# Mutating a minibinder against a Pseudomonas antitoxin domain

The site's only tryptophan sits in a helix, with glutamates nearby and a loop carrying asparagine, isoleucine and cysteine a little earlier in the chain. The target is a Pseudomonas antitoxin Xre/MbcA/ParS toxin-binding domain-containing protein, possibly just one domain of it. All structures and binding outcomes here come from computation, not measurement.

Target: MLIQAKNEILGCGDFLPVNRLAQYFNICAETLTPVLAEWESENRIFSIEHYDSSLFPCYAFSAQNSFTPHPQLKEILLLLTPTKDSWSVAFWFFSPNGMLGGKRPRDLLSTDAIRVVIAAQDEADGILHG

Starting binder, 73 residues: MNRFFASAEDIESLKTRPELERALKSLELGLRLLLIMLSERDDPESPSARRLRAMIREVERRIAEVERRLARA

The predicted pose of the binder on its target:
Amino acid sequence: MLIQAKNEILGCGDFLPVNRLAQYFNICAETLTPVLAEWESENRIFSIEHYDSSLFPCYAFSAQNSFTPHPQLKEILLLLTPTKDSWSVAFWFFSPNGMLGGKRPRDLLSTDAIRVVIAAQDEADGILHG
Amino acid sequence: MNRFFASAEDIESLKTRPELERALKSLELGLRLLLIMLSERDDPESPSARRLRAMIREVERRIAEVERRLARA
């Protein structure tokens, strides 16, 4: 099951290496690489590791704000990462969520980030309380 | 197929006006992003702010080089 779930995430096209993000942003990868590292160190984005490559979720970035991370993403990651590794965070964003009416967190981050924060809080509370 | 991004060595290898124009646009977008990130820093003397200023200076140098090449093409 874990391998199958990873394959679904890799197959859906959400996670890209820096060279593909550089093409998507139209910013040279030499500039983008340290930018992504800085944002990751600040908990503003996350990545997954696959075969020695770091892959970044394209849904983390706001095209409307020069591809900076969605502002609420930091709060969501701070709620989730105490109990979830990066692949588990990716699964949470990928999976239909009952707090979101069966929608995926990844699909609402750009349009209804407040609901996604509430769903992340519910997820964190559920793990803590059972 | 080689790199898709404009490192210093990649810029030196660019030969045509369309290549130089694409590099210039990419560098300008990167500069805009770095300036936004710098504006978000509360402490202008933090290691992050210093790193951002260094990256901005390097991108500005590359923009100037591409602009010189375009003026000669």

The binder's second and third helices face the target, with L33 and M37 against that tryptophan, W39. Each variant is built on and compared with the working design, the best so far. Mutated positions always belong to the binder.

## S26→A

S26→A is predicted to be tolerated, with little change. The helix 2 serine hydrogen-bonds to the backbone of target N26 and C28, whereas alanine rests against target I27. Those bonds appear dispensable, and the working design keeps serine.

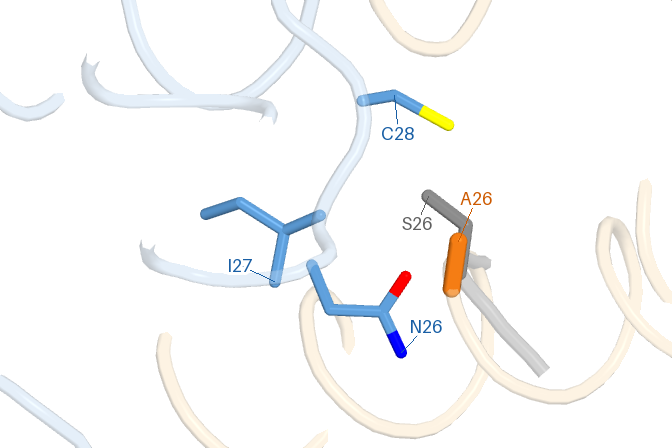
S26→A beside target N26, I27 and C28, with the old side chain gray, the new one orange and target residues blue. Throughout, dashed lines are the polar contacts of just the one model drawn; the description keeps to bonds found in a majority of the models.

## F5→W/L33→I

With F5→W/L33→I, the modelled interface deteriorates sharply. Loop residue F5 originally touches target C28, and L33 in helix 2 covers target I27 and W39. No reliable binding mode remains, and either the larger ring or the β-branched isoleucine could be responsible.

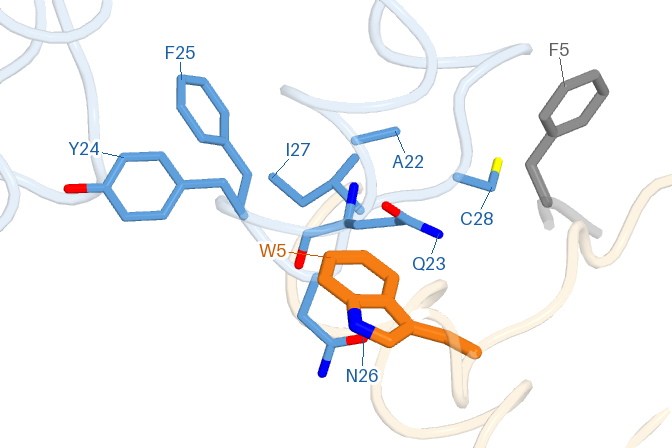
F5→W, overlaid on the earlier pose, near target residues A22 through C28.

## F4→L/S26→W

F4→L/S26→W ranks far lower. The binder docks differently: loop position 4, previously without a stable contact, meets target I118 and makes a backbone hydrogen bond to E75, while W26 lies against target I114. Tryptophan may not fit where serine met the target loop, but the mutations aren't separated.

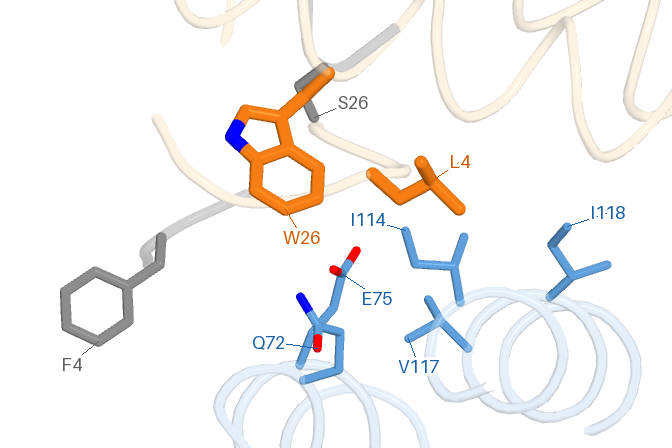
F4→L/S26→W near target E75, I114 and I118, with the old binder overlaid on the new pose.

## R41→N

R41→N is predicted to bind much more weakly, with no dependable pose. From the loop between helices 2 and 3, arginine forms salt bridges with target E38 and E42. Asparagine is shorter and neutral, and losing those bridges apparently outweighs any relief from repulsion by target R44.

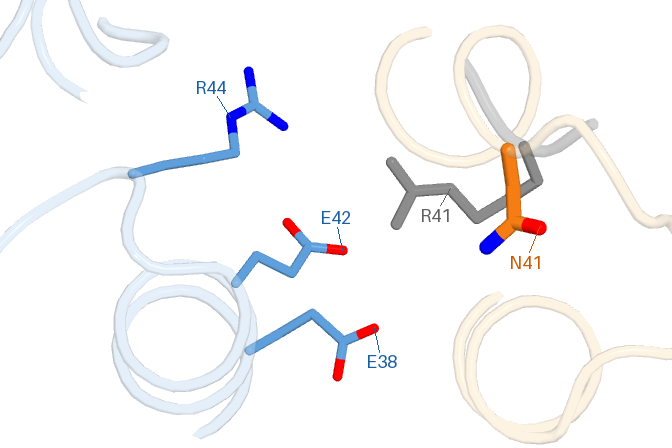
R41→N, overlaid on the earlier pose, near target E38, E42 and R44.

## S48→K

S48→K is computed to be unfavorable. In helix 3, serine's hydrogen bond to target E38 becomes a lysine salt bridge. That looks attractive, but binder R41 and R51 already pair with E38, so another long cation may crowd it.

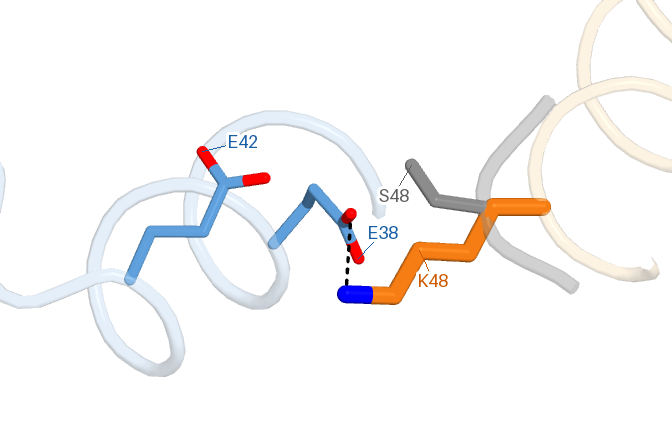
S48→K beside target E38 and E42.

## R62→A

The modelled interface deteriorates greatly with R62→A. This helix 3 arginine pairs with target E30, and alanine leaves no well-defined complex. The salt bridge probably anchors this end of the interface.

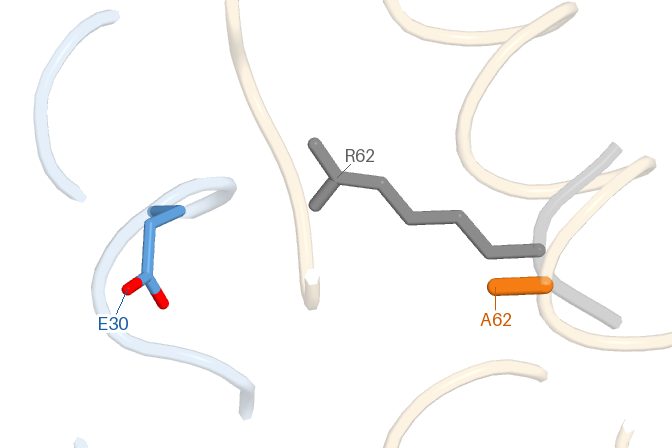
R62→A near target E30.

## G30→K/R41→G

G30→K/R41→G is predicted to be very damaging. The binder shifts to another pose, where helix 2 position 30 grazes target I118 and Q121 instead of I27, and G41 has no lasting contact. Losing R41's salt bridges could be enough, leaving lysine's share unclear.

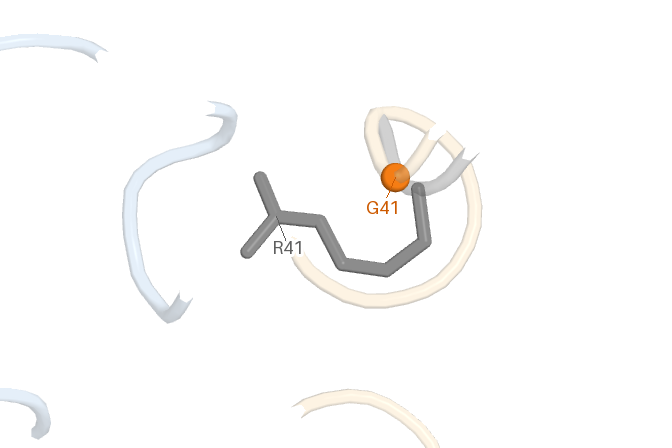
R41→G, with the old binder overlaid on the new pose and no target residue close enough to draw.

## L29→Q

L29→Q ranks about level and isn't kept. In helix 2, leucine leans on target N26, while glutamine leans on I27. Binder F5 loses target C28 and binder S26 loses its bond to the N26 backbone, suggesting an adaptable edge.

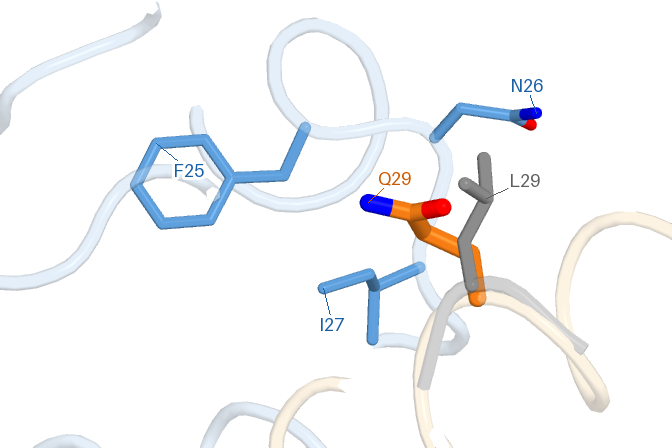
L29→Q beside target F25, N26 and I27.

## G30→A

G30→A is computed to be strongly unfavorable. Glycine only brushes target I27, yet adding a methyl group leaves no credible pose. Helix 2 may pass too close to the target here for a nonpolar addition.

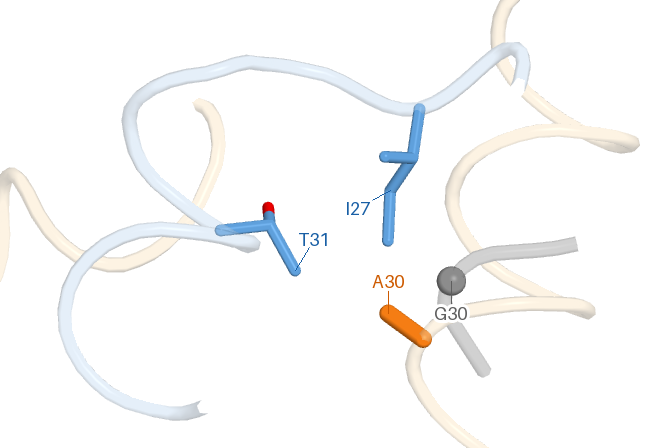
G30→A near target I27 and T31.

## R32→Q/S48→R

R32→Q/S48→R is predicted to bind more weakly. Helix 2 gives up R32's hydrogen bond to target S66, and F5 leaves target C28. R48 forms a salt bridge with target E38, hydrogen-bonds to S41 and touches E42. The result echoes S48→K, although Q32 may contribute.

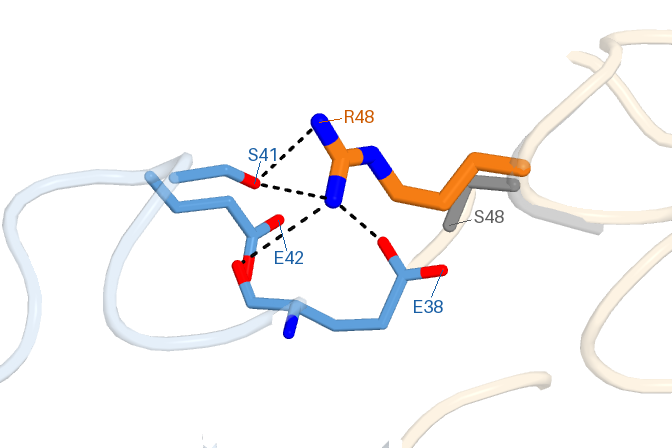
S48→R beside target E38, S41 and E42.

## G30→D

G30→D ranks much lower, and no trustworthy pose emerges. Where glycine skims target I27, aspartate would put a charge close to the target loop, probably with a cost for shedding water.

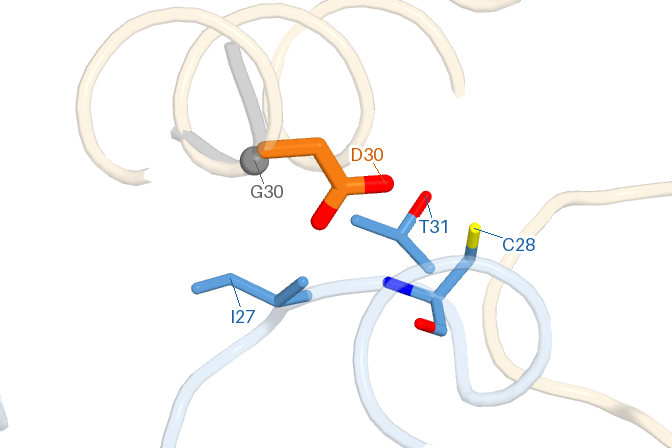
G30→D, overlaid on the earlier pose, near target I27, C28 and T31.

## G30→S/R51→K

With G30→S/R51→K, the modelled interface improves, and this becomes the working design. Unlike glycine, S30 hydrogen-bonds to the target C28 backbone and sits against T31. In helix 3, K51 loses arginine's salt bridge to target E38 and just reaches P34.

Binder A6 and L27 gain contacts with target E30 and C28 respectively, while F5 loosens from C28 and L33 leaves I27. A small, neutral hydrogen-bond donor might fit where alanine and aspartate don't, but neither mutation is tested alone.

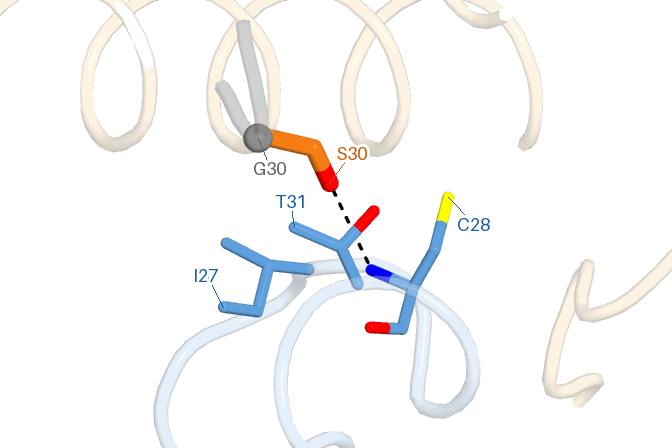
G30→S beside target I27, C28 and T31.

## A6→V/L33→I

A6→V/L33→I is predicted to be severely damaging. Loop residue A6 had touched target E30, and L33 target W39, but the variant has no convincing pose. Both variants containing I33 fare poorly, which casts suspicion on β-branching there without isolating it.

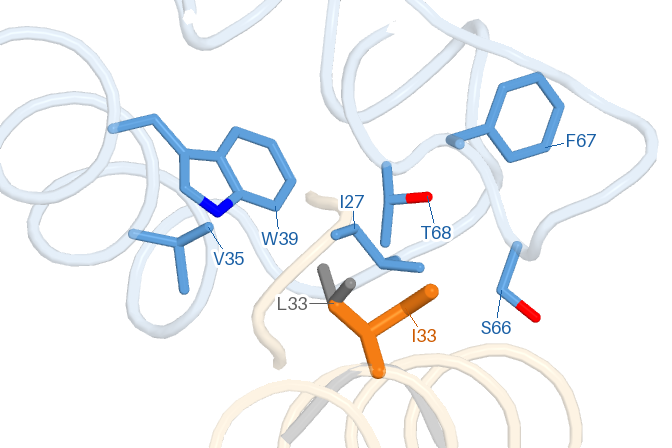
L33→I, overlaid on the earlier pose, near target I27, V35, W39 and S66 through T68.

## F5→Y

F5→Y leaves predicted binding essentially unchanged and isn't adopted. Phenylalanine's faint contacts with target C28 and E30 disappear, as do those of binder A6 and S7 with E30. This loop seems to contribute little.

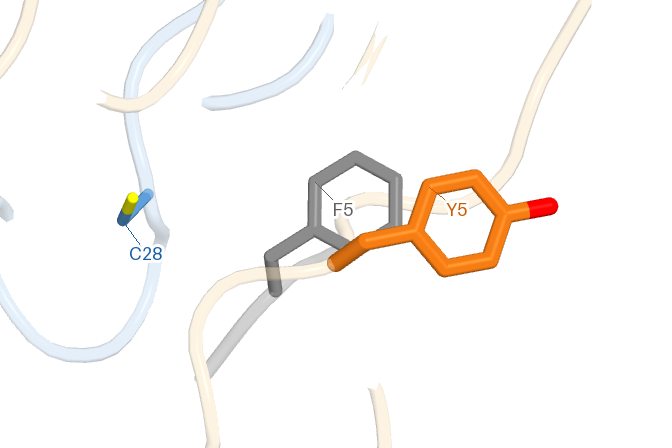
F5→Y near target C28.

## L52→Y

L52→Y is predicted to be advantageous and joins the working design. Leucine in helix 3 has no consistent target contact, but tyrosine lies against target E38 and hydrogen-bonds to it. Its longer, neutral side chain plausibly engages the glutamate without adding more positive charge.

Meanwhile K51 forms a salt bridge with target E38, L33 reaches target V35, and I36 meets target T68. Binder A6 and S7 release target E30, and S26 loses its bond to the C28 backbone.

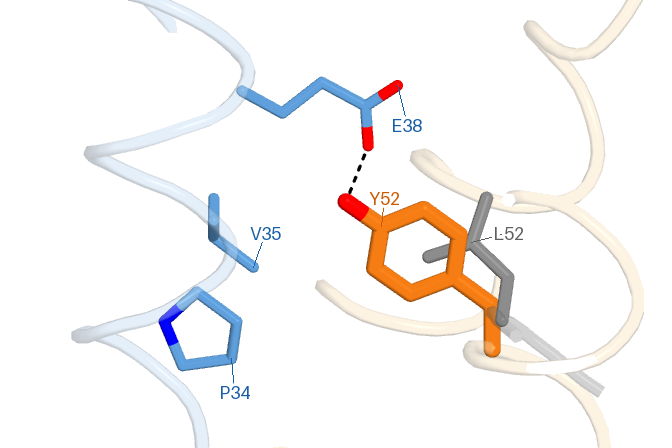
L52→Y beside target P34, V35 and E38.

## K25→S

K25→S is computed to be neutral, so lysine stays. In helix 2, a glancing contact with target N26 becomes a hydrogen bond. At this edge, such a bond may be worth little more than one to water.

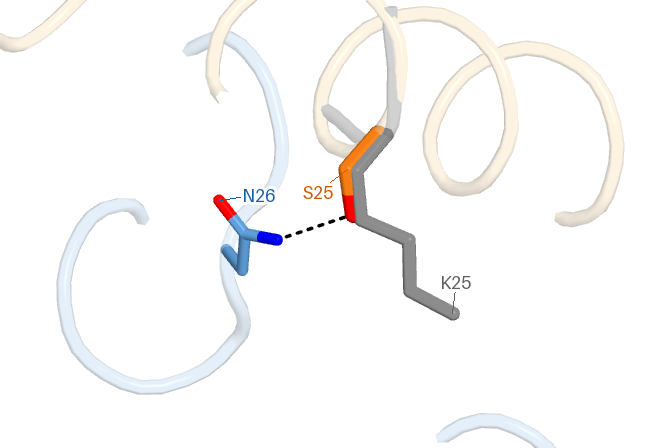
K25→S beside target N26.

## L34→S/E40→L

L34→S/E40→L is predicted to bind far more weakly, without a reliable pose. Helix 2 gives up both leucine's nonpolar contact with target T31 and glutamate's salt bridge to target R44. Either loss could explain the result.

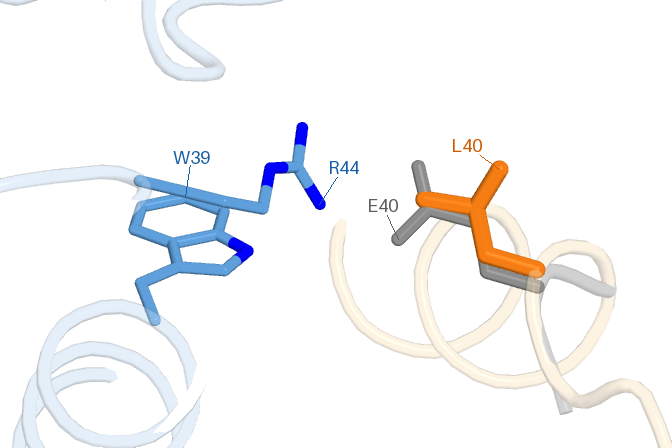
E40→L near target W39 and R44.

## F4→A

F4→A ranks about the same and isn't carried forward. Alanine touches target C28, whereas phenylalanine had no persistent partner, so the aromatic ring appears unnecessary.

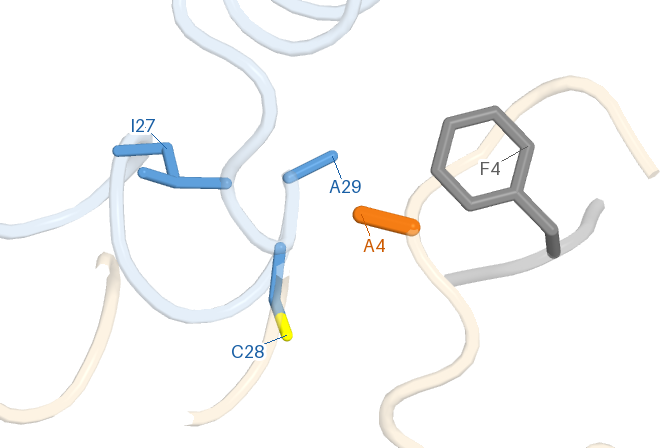
F4→A near target I27, C28 and A29, with the old binder overlaid on the new pose.

## The resulting design

The best design carries G30→S/R51→K/L52→Y. It ranks far higher than the start, and its interface is predicted with confidence.

Sequence: MNRFFASAEDIESLKTRPELERALKSLELSLRLLLIMLSERDDPESPSARKYRAMIREVERRIAEVERRLARA

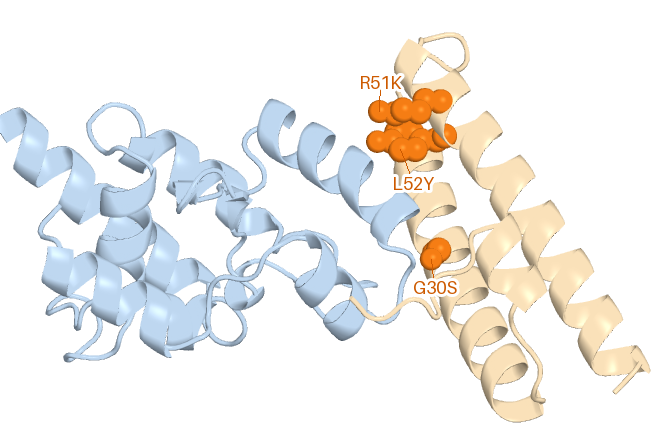
The final complex, with the target pale blue, the binder pale orange and side chains differing from the start as orange spheres.

## What this target wants

The predictions favor a nonpolar center held between charged anchors. Binder L33 and M37 cover target V35 and W39, while L34 and M55 meet target T31, though none is tested individually. The clearest requirements are long positive side chains at binder positions 41 and 62: arginine facing target E38 and E42, and arginine facing target E30. Binder E40 complements target R44, with less direct evidence of its importance.

Around target E38, the favored arrangement is serine at binder position 48, a cation at 51 and tyrosine at 52. Binder position 30 suits glycine or, alongside K51, a serine that bonds to the target C28 backbone.

The models argue against alanine or aspartate at binder position 30, a long cation at 48, and removing either anchoring arginine. Isoleucine at 33 and tryptophan at 26 are suspect, though seen only in pairs. Binder positions 4, 5, 25, 26 and 29 each accept a substitution with little predicted effect.